Client: A histidine in a His-Pro-Asp loop, the signature of J domains, stands out at this site on DnaJ homolog subfamily C member 17. The target sequence is: LITTAKEILQMDLYGLLGIGSSATTKEIKKAYRQKALTCHPDKNPDNPKAAELFHQLSQALEVLTDAAAKAAYDKICAAKKQAEERNKKLDDKRKKIKLGE

The starting nanobody, numbered sequentially like the target, is: QVQLVESGGGLVQTGGSLRLSCAASGRSIDINVVGWFRQAPGKEREFVSSIDRFGDSIFYANSVKGRFTISRDNAKNTVYLQMNSLKAEDTAVYYCAASYYFLDNPGSPENYDYWGQGTQVTVSS

Co-folded model of the target and the binder:
Amino acid sequence: LITTAKEILQMDLYGLLGIGSSATTKEIKKAYRQKALTCHPDKNPDNPKAAELFHQLSQALEVLTDAAAKAAYDKICAAKKQAEERNKKLDDKRKKIKLGE
Amino acid sequence: QVQLVESGGGLVQTGGSLRLSCAASGRSIDINVVGWFRQAPGKEREFVSSIDRFGDSIFYANSVKGRFTISRDNAKNTVYLQMNSLKAEDTAVYYCAASYYFLDNPGSPENYDYWGQGTQVTVSS
Repeated sequence: LITTAKEILQMDLYGLLGIGSSATTKEIKKAYRQKALTCHPDKNPDNPKAAELFHQLSQALEVLTDAAAKAAYDKICAAKKQAEERNKKLDDKRKKIKLGE
Repeated sequence: QVQLVESGGGLVQTGGSLRLSCAASGRSIDINVVGWFRQAPGKEREFVSSIDRFGDSIFYANSVKGRFTISRDNAKNTVYLQMNSLKAEDTAVYYCAASYYFLDNPGSPENYDYWGQGTQVTVSS
């Protein structure tokens, strides 16, 4: 129901906004406006999924338009990518060993 | 949940100035428009001014253009209404209001999700 600050930093914030990691502040704001129009909270029956997505969009905007927060987030993303590439190399090595049986 | 608290009202002479503040707390990061409304005794609530989250869309009622300036301070999570050249007709309770939506028509009170309790502005001659 509520996405914490720790949880939001583990999400693909650029993907949530439908933009690339090289997006400018102007492009980030434009993407937010467009996404916010399509996932407004429902005025009559509450929809918890739409309300949570709207809140997540607001959190993404706050992170990606603050220079220090964005830099910290991008560093986390880079570390995850490097770790994933290392693990893929290990898995490929293990597959070669198994195939040479 | 968002809570809005107005401040800065008071008694001022015609031609004077006041600065109203609207401080938002709670889940205020979901707010995309803040508006100011006012209500004089025996009259309906009327639109004064509005500002969006980015400061890109700013609107004024015709009766206040050139005299009032709306602004925002993101670090303090506060929207201000600088009121200059005040007239007796400006006497009213001033309310701030907040909307989750970007609004094409910010003058309609029904488009706002949260309201403050109001601050009295009295302009005497």

Consultant: That is the target's His40, and the site extends over the neighbouring helices. Every structure and binding outcome here is a computed prediction, with no assay behind it.

Client: The first candidate has leucine in place of the binder's Phe54, in CDR2. How does it fare?

Consultant: It is predicted to weaken binding. The phenylalanine rests against the target's Lys29, Arg33 and Leu61, whereas the leucine version cannot be placed reliably. A broad ring probably covers those long side chains better. The starting design remains the running best.

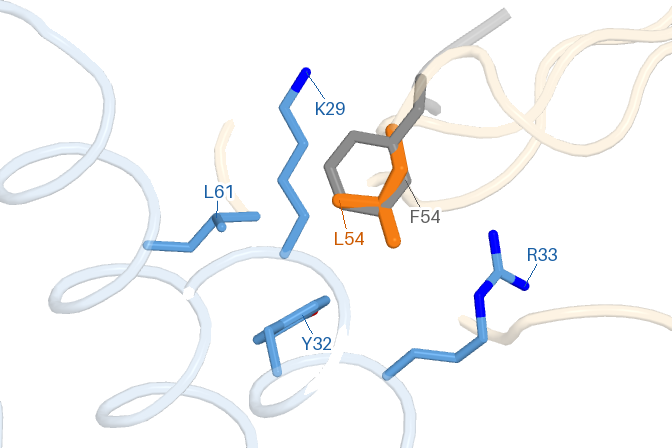
Leucine in place of binder Phe54, near target Lys29, Arg33 and Leu61, with the old side chain gray, the new orange and the target blue. In every panel, a dashed line is a polar contact in that particular model; a bond that most other predictions lack is treated as absent in the text.

Client: What about glutamate in place of the binder's Asp56, also in CDR2?

Consultant: Predicted affinity is essentially unchanged. Either acid forms a salt bridge with the target's Arg33, so the extra length seems tolerated. The mutation is not kept.

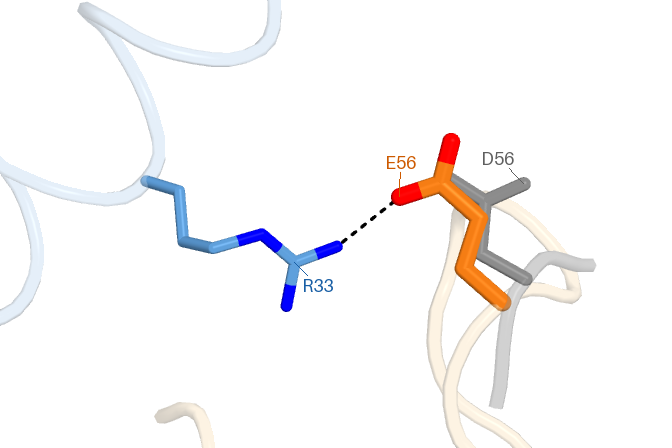
Glutamate in place of binder Asp56, beside target Arg33.

Client: Suppose the binder takes glutamine in place of Arg27, glutamate in place of Asp52, valine in place of Phe54 and lysine in place of Tyr101.

Consultant: That candidate ranks worse and is set aside. In the running best, Arg27 in CDR1 touches target Ile2 and His55, Asp52 in CDR2 pairs with target Arg33, and Tyr101 in CDR3 meets target His40 and Lys43. The new complex is too uncertain to read. Losing the ring at 54 may contribute, but no mutation can be singled out.

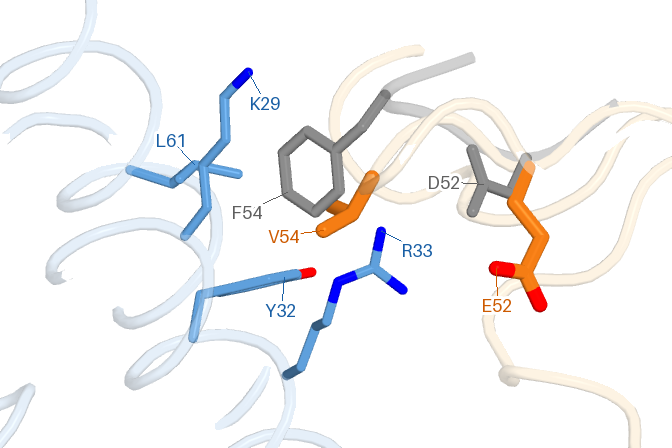
Valine and glutamate in place of binder Phe54 and Asp52, overlaid on the earlier pose near target Lys29, Tyr32, Arg33 and Leu61.

Client: And valine in place of the binder's Ile29, glutamate in place of Asp56, histidine in place of Tyr101 and lysine in place of Asp113?

Consultant: Together they are predicted to improve binding, and all are carried into the new running best. Val29 in CDR1 keeps the target's Ser58 and Glu62 but leaves Gln59. Glu56 bridges to target Lys29 as well as Arg33. His101 stays against target His40 and leaves Lys43, while binder Tyr100 gains target Pro41. Neither residue at 113, in CDR3, makes lasting contact. The added salt bridge may help, but Glu56 alone made no difference, so the credit belongs to the set.

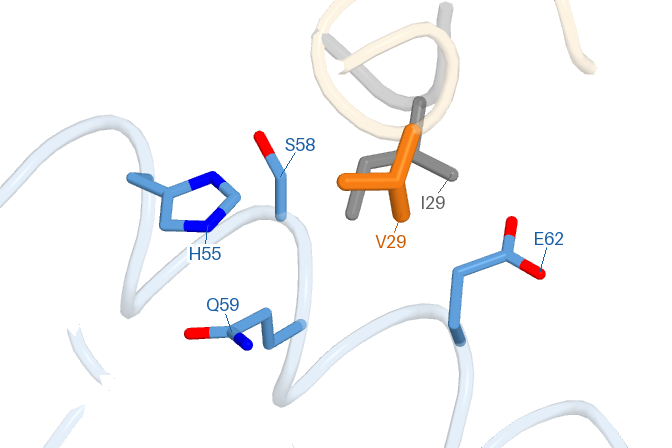
Valine in place of binder Ile29, near target His55, Ser58, Gln59 and Glu62.

Client: What does tyrosine in place of the binder's Arg53, in CDR2, do?

Consultant: It is predicted to impair binding severely, so arginine stays. The arginine hydrogen-bonds to the target's Tyr32, lies against Leu61 and forms a salt bridge with Glu62. No dependable arrangement emerges with tyrosine, which has bulk but no positive charge to offer that glutamate.

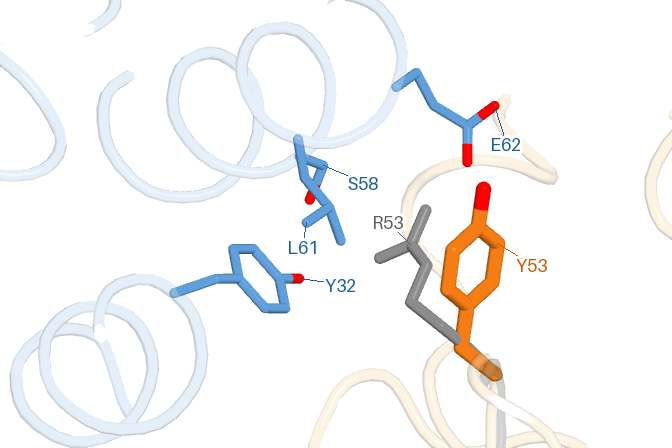
Tyrosine in place of binder Arg53, overlaid on the earlier pose near target Tyr32, Ser58, Leu61 and Glu62.

Client: Take a binder with glycine in place of both Asp30 and Tyr100, glutamine in place of Asp52 and isoleucine in place of Arg53.

Consultant: It is expected to be a far weaker binder and is dropped. Asp30 in CDR1 had hydrogen-bonded to the target's His55 and Ser58, and Tyr100 in CDR3 had leaned on target Pro41 and Phe54. Glycine has no side chain for either job, and the charges facing target Arg33 and Glu62 from 52 and 53 go too. With the complex unresolved, these losses cannot be separated.

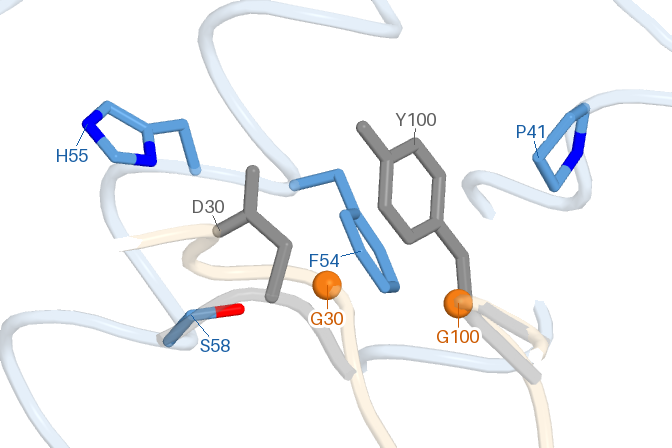
Glycine in place of binder Asp30 and Tyr100, overlaid on the earlier pose near target Pro41, Phe54, His55 and Ser58.

Client: How about serine in place of the binder's Arg53?

Consultant: Predicted affinity is much lower, and the running best stands. The binding geometry is uncertain, but serine is uncharged and presumably too short to span the target's Tyr32, Leu61 and Glu62. Since tyrosine also fares badly, the position seems to need reach and positive charge together.

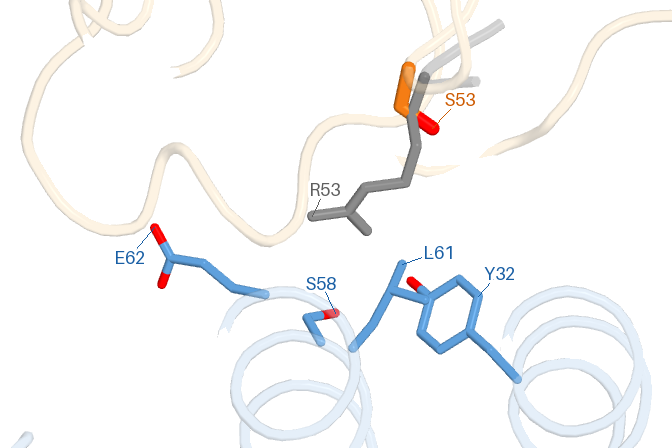
Serine in place of binder Arg53, near target Tyr32, Ser58, Leu61 and Glu62.

Client: And glutamine in place of the binder's Asn32, in CDR1?

Consultant: This candidate ranks far worse and is not adopted. Asparagine sits against the target's Tyr32 and hydrogen-bonds to it, while the glutamine version finds no convincing placement. The amide is the same, so the extra methylene probably spoils a close fit.

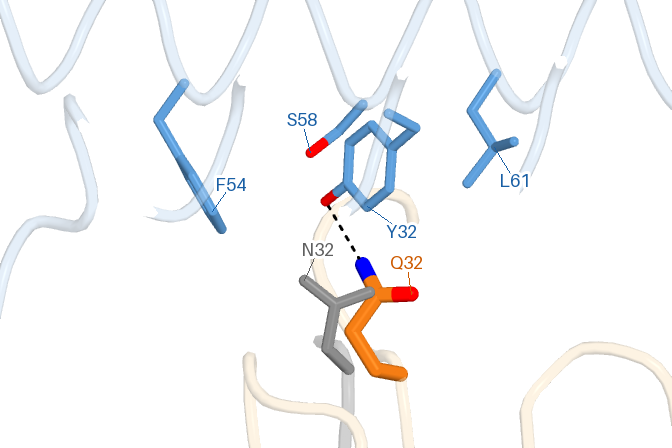
Glutamine in place of binder Asn32, near target Tyr32, Phe54, Ser58 and Leu61.

Client: What happens with leucine in place of the binder's Phe54 in the current running best?

Consultant: The mutation is predicted to weaken binding, so phenylalanine remains. Leucine still touches the target's Lys29, Arg33 and Leu61 and adds a backbone hydrogen bond to Lys29, while binder Arg53 gains one to target Ser58. However, binder Arg27 loses target His55, and binder Glu56 loses its bridge to target Lys29. The smaller side chain may shift how the loops sit.

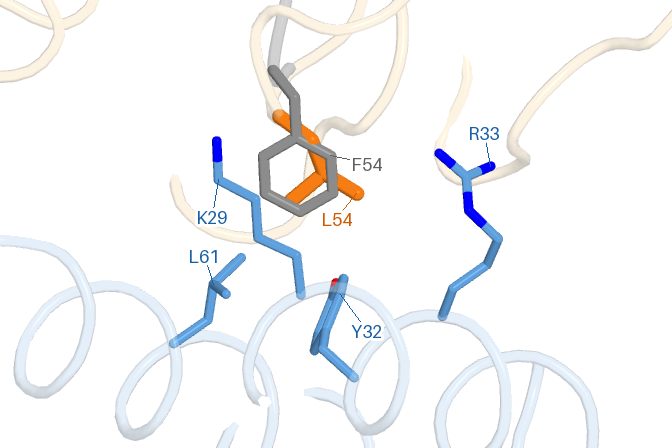
Leucine in place of binder Phe54, among target Lys29, Tyr32, Arg33 and Leu61.

Client: Consider valine in place of the binder's Asp30, tyrosine in place of Arg53, leucine in place of Phe54 and methionine in place of Phe102.

Consultant: The combination is predicted to impair binding heavily and is discarded. Phe102 in CDR3 had lain against the target's Tyr32 and Arg33, and the new contacts cannot be trusted. The mutations at 53 and 54 are each unfavourable alone, so this says little about the others.

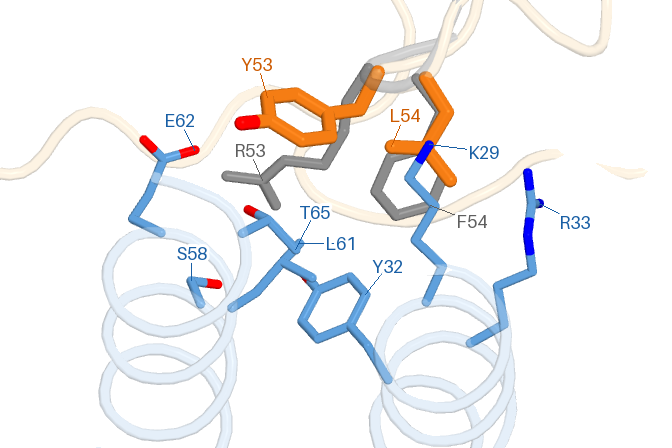
Tyrosine and leucine in place of binder Arg53 and Phe54, overlaid on the earlier pose near target Lys29, Tyr32, Arg33, Leu61 and Glu62.

Client: What of serine in place of the binder's Asn32?

Consultant: Predicted affinity is lower, and asparagine is retained. Serine only grazes the target's Tyr32, losing the hydrogen bond. Binder Asp52 and Glu56 also lose their bridges to target Arg33, and binder Arg27 its hydrogen bond to target His55. With longer and shorter replacements both unfavourable, asparagine's length appears to suit the gap.

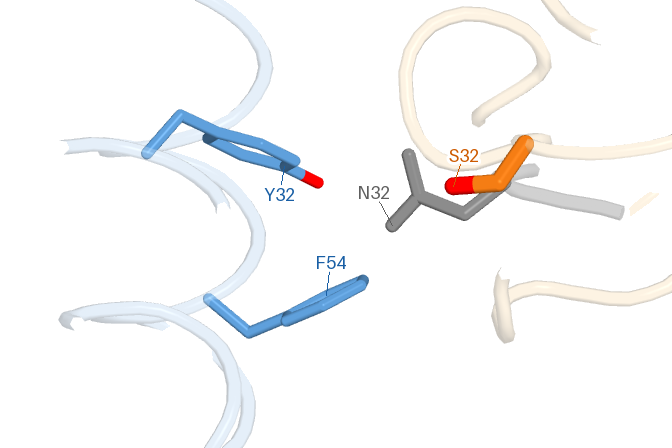
Serine in place of binder Asn32, beside target Tyr32 and Phe54.

Client: And glutamate in place of the binder's Tyr100?

Consultant: It is predicted to strengthen binding greatly, and this candidate becomes the running best. Tyrosine rested on the target's Pro41 and Phe54. Glutamate gives up the proline, stays against the phenylalanine and hydrogen-bonds to target His40. Its carboxylate likely suits the histidine while its methylenes preserve some nonpolar contact. In this design, binder His101 also hydrogen-bonds to target Asp42, and binder Arg27 pairs with target Glu52.

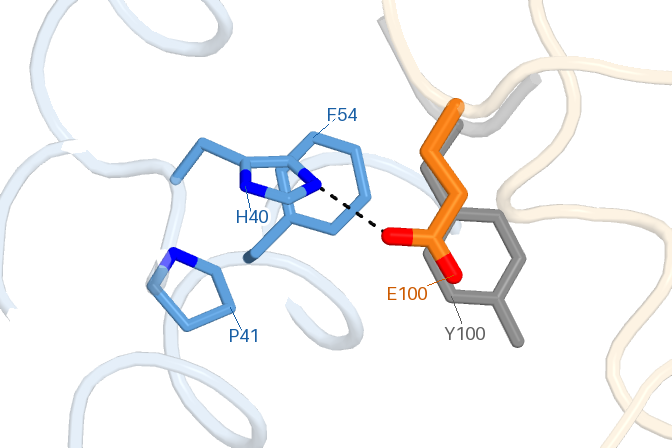
Glutamate in place of binder Tyr100, near target His40, Pro41 and Phe54.

Client: With Glu100 present, how does leucine in place of the binder's Phe54 do?

Consultant: It ranks far worse, so the ring stays. No reliable complex replaces the one in which phenylalanine covers the target's Lys29, Arg33 and Leu61. Leucine is unfavourable in each background, suggesting that hydrophobicity alone is insufficient here.

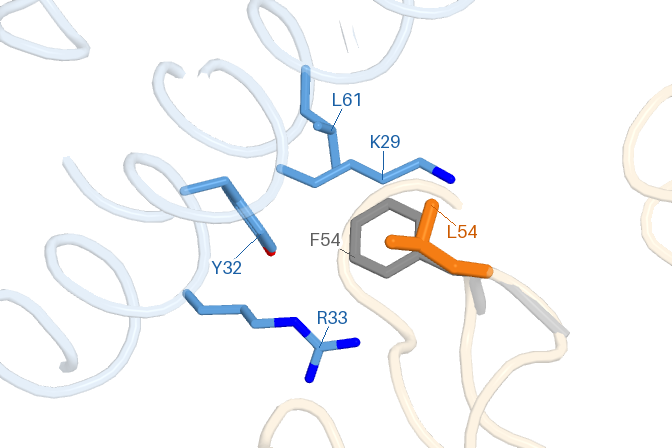
Leucine in place of binder Phe54, overlaid on the earlier pose near target Lys29, Tyr32, Arg33 and Leu61.

Client: What about leucine in place of the binder's Phe102?

Consultant: Expect a much weaker binder, leaving the running best unchanged. Phenylalanine meets both Tyr32 and Arg33 of the target, but leucine keeps only Arg33. The lost contact between aromatic rings is the likely cost.

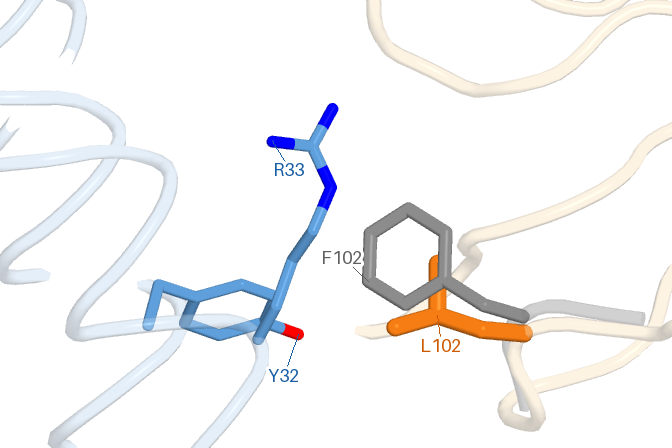
Leucine in place of binder Phe102, beside target Tyr32 and Arg33.

Client: Suppose the binder has lysine in place of Arg27, asparagine in place of Asp30, isoleucine in place of Phe54 and leucine in place of Phe102.

Consultant: Predicted affinity falls sharply, and nothing is kept. Lysine could in principle still pair with target Glu52, and asparagine still hydrogen-bond to target His55 and Ser58, but the model is too uncertain to tell. Both phenylalanines flanking target Arg33 are gone, and Leu102 alone could account for a large drop.

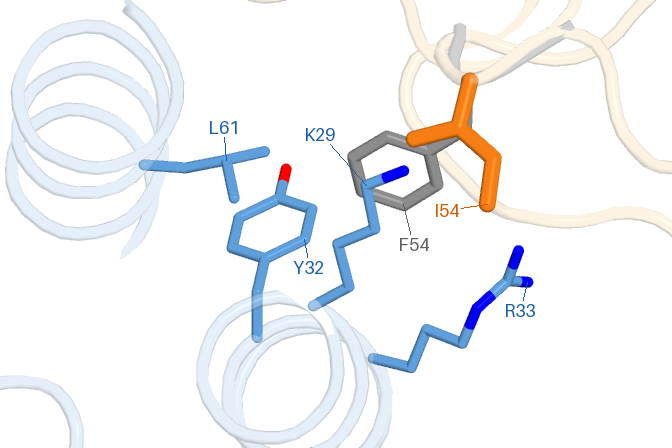
Isoleucine in place of binder Phe54, overlaid on the earlier pose near target Lys29, Tyr32, Arg33 and Leu61.

Client: And threonine in place of the binder's Asp30, asparagine in place of Asp52, arginine in place of His101 and leucine in place of Phe102?

Consultant: That candidate ranks far worse too and is passed over. It removes the acids facing the target's His55 and Arg33 from 30 and 52, and the histidine meeting target His40 and Asp42. Its placement is unclear, and with Leu102 included, the other mutations cannot be judged individually.

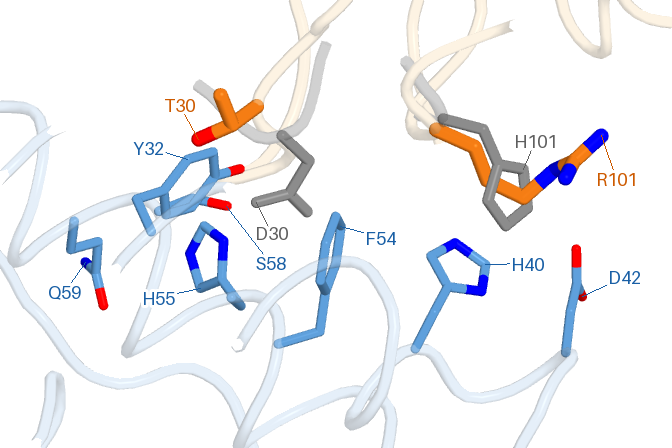
Threonine and arginine in place of binder Asp30 and His101, overlaid on the earlier pose near target His40, Asp42, His55 and Ser58.

Client: Which design comes out best overall?

Consultant: The one carrying Val29, Glu56, Glu100, His101 and Lys113. It ranks far better than the start, though its predicted interface is only moderately certain. Its sequence is: QVQLVESGGGLVQTGGSLRLSCAASGRSVDINVVGWFRQAPGKEREFVSSIDRFGESIFYANSVKGRFTISRDNAKNTVYLQMNSLKAEDTAVYYCAASEHFLDNPGSPENYKYWGQGTQVTVSS

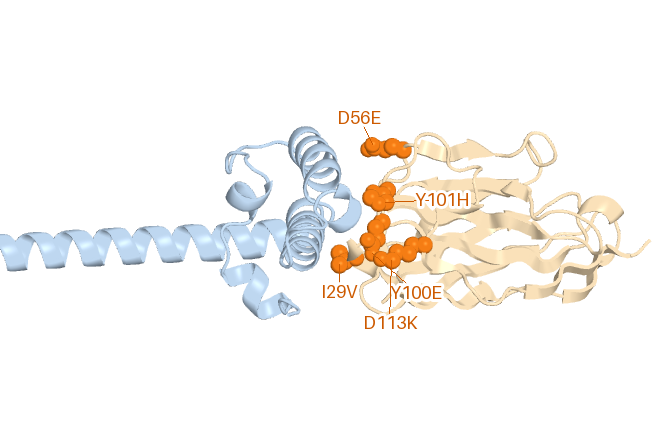
The whole final complex, with the target pale blue, the binder pale orange and side chains differing from the start as orange spheres.

Client: So what does this target want from a binder?

Consultant: The predictions favour a close fit around the target's Tyr32 and Arg33. On the binder, that means asparagine at 32 to hydrogen-bond to the tyrosine, arginine at 53 to reach it and target Glu62, and aromatic rings at 54 and 102. Glutamate at binder position 100, facing target His40, gives the clearest predicted gain from a single mutation.

The modelled interface also uses binder acids at 52 and 56 against target Arg33, with either length tolerated at 56. Binder Arg27, Val29, Asp30 and His101 add contacts, but those positions change only in groups, so their needs are less certain. The predictions argue against trading either phenylalanine for an aliphatic side chain, removing the charge at 53, or lengthening or shortening the side chain at 32.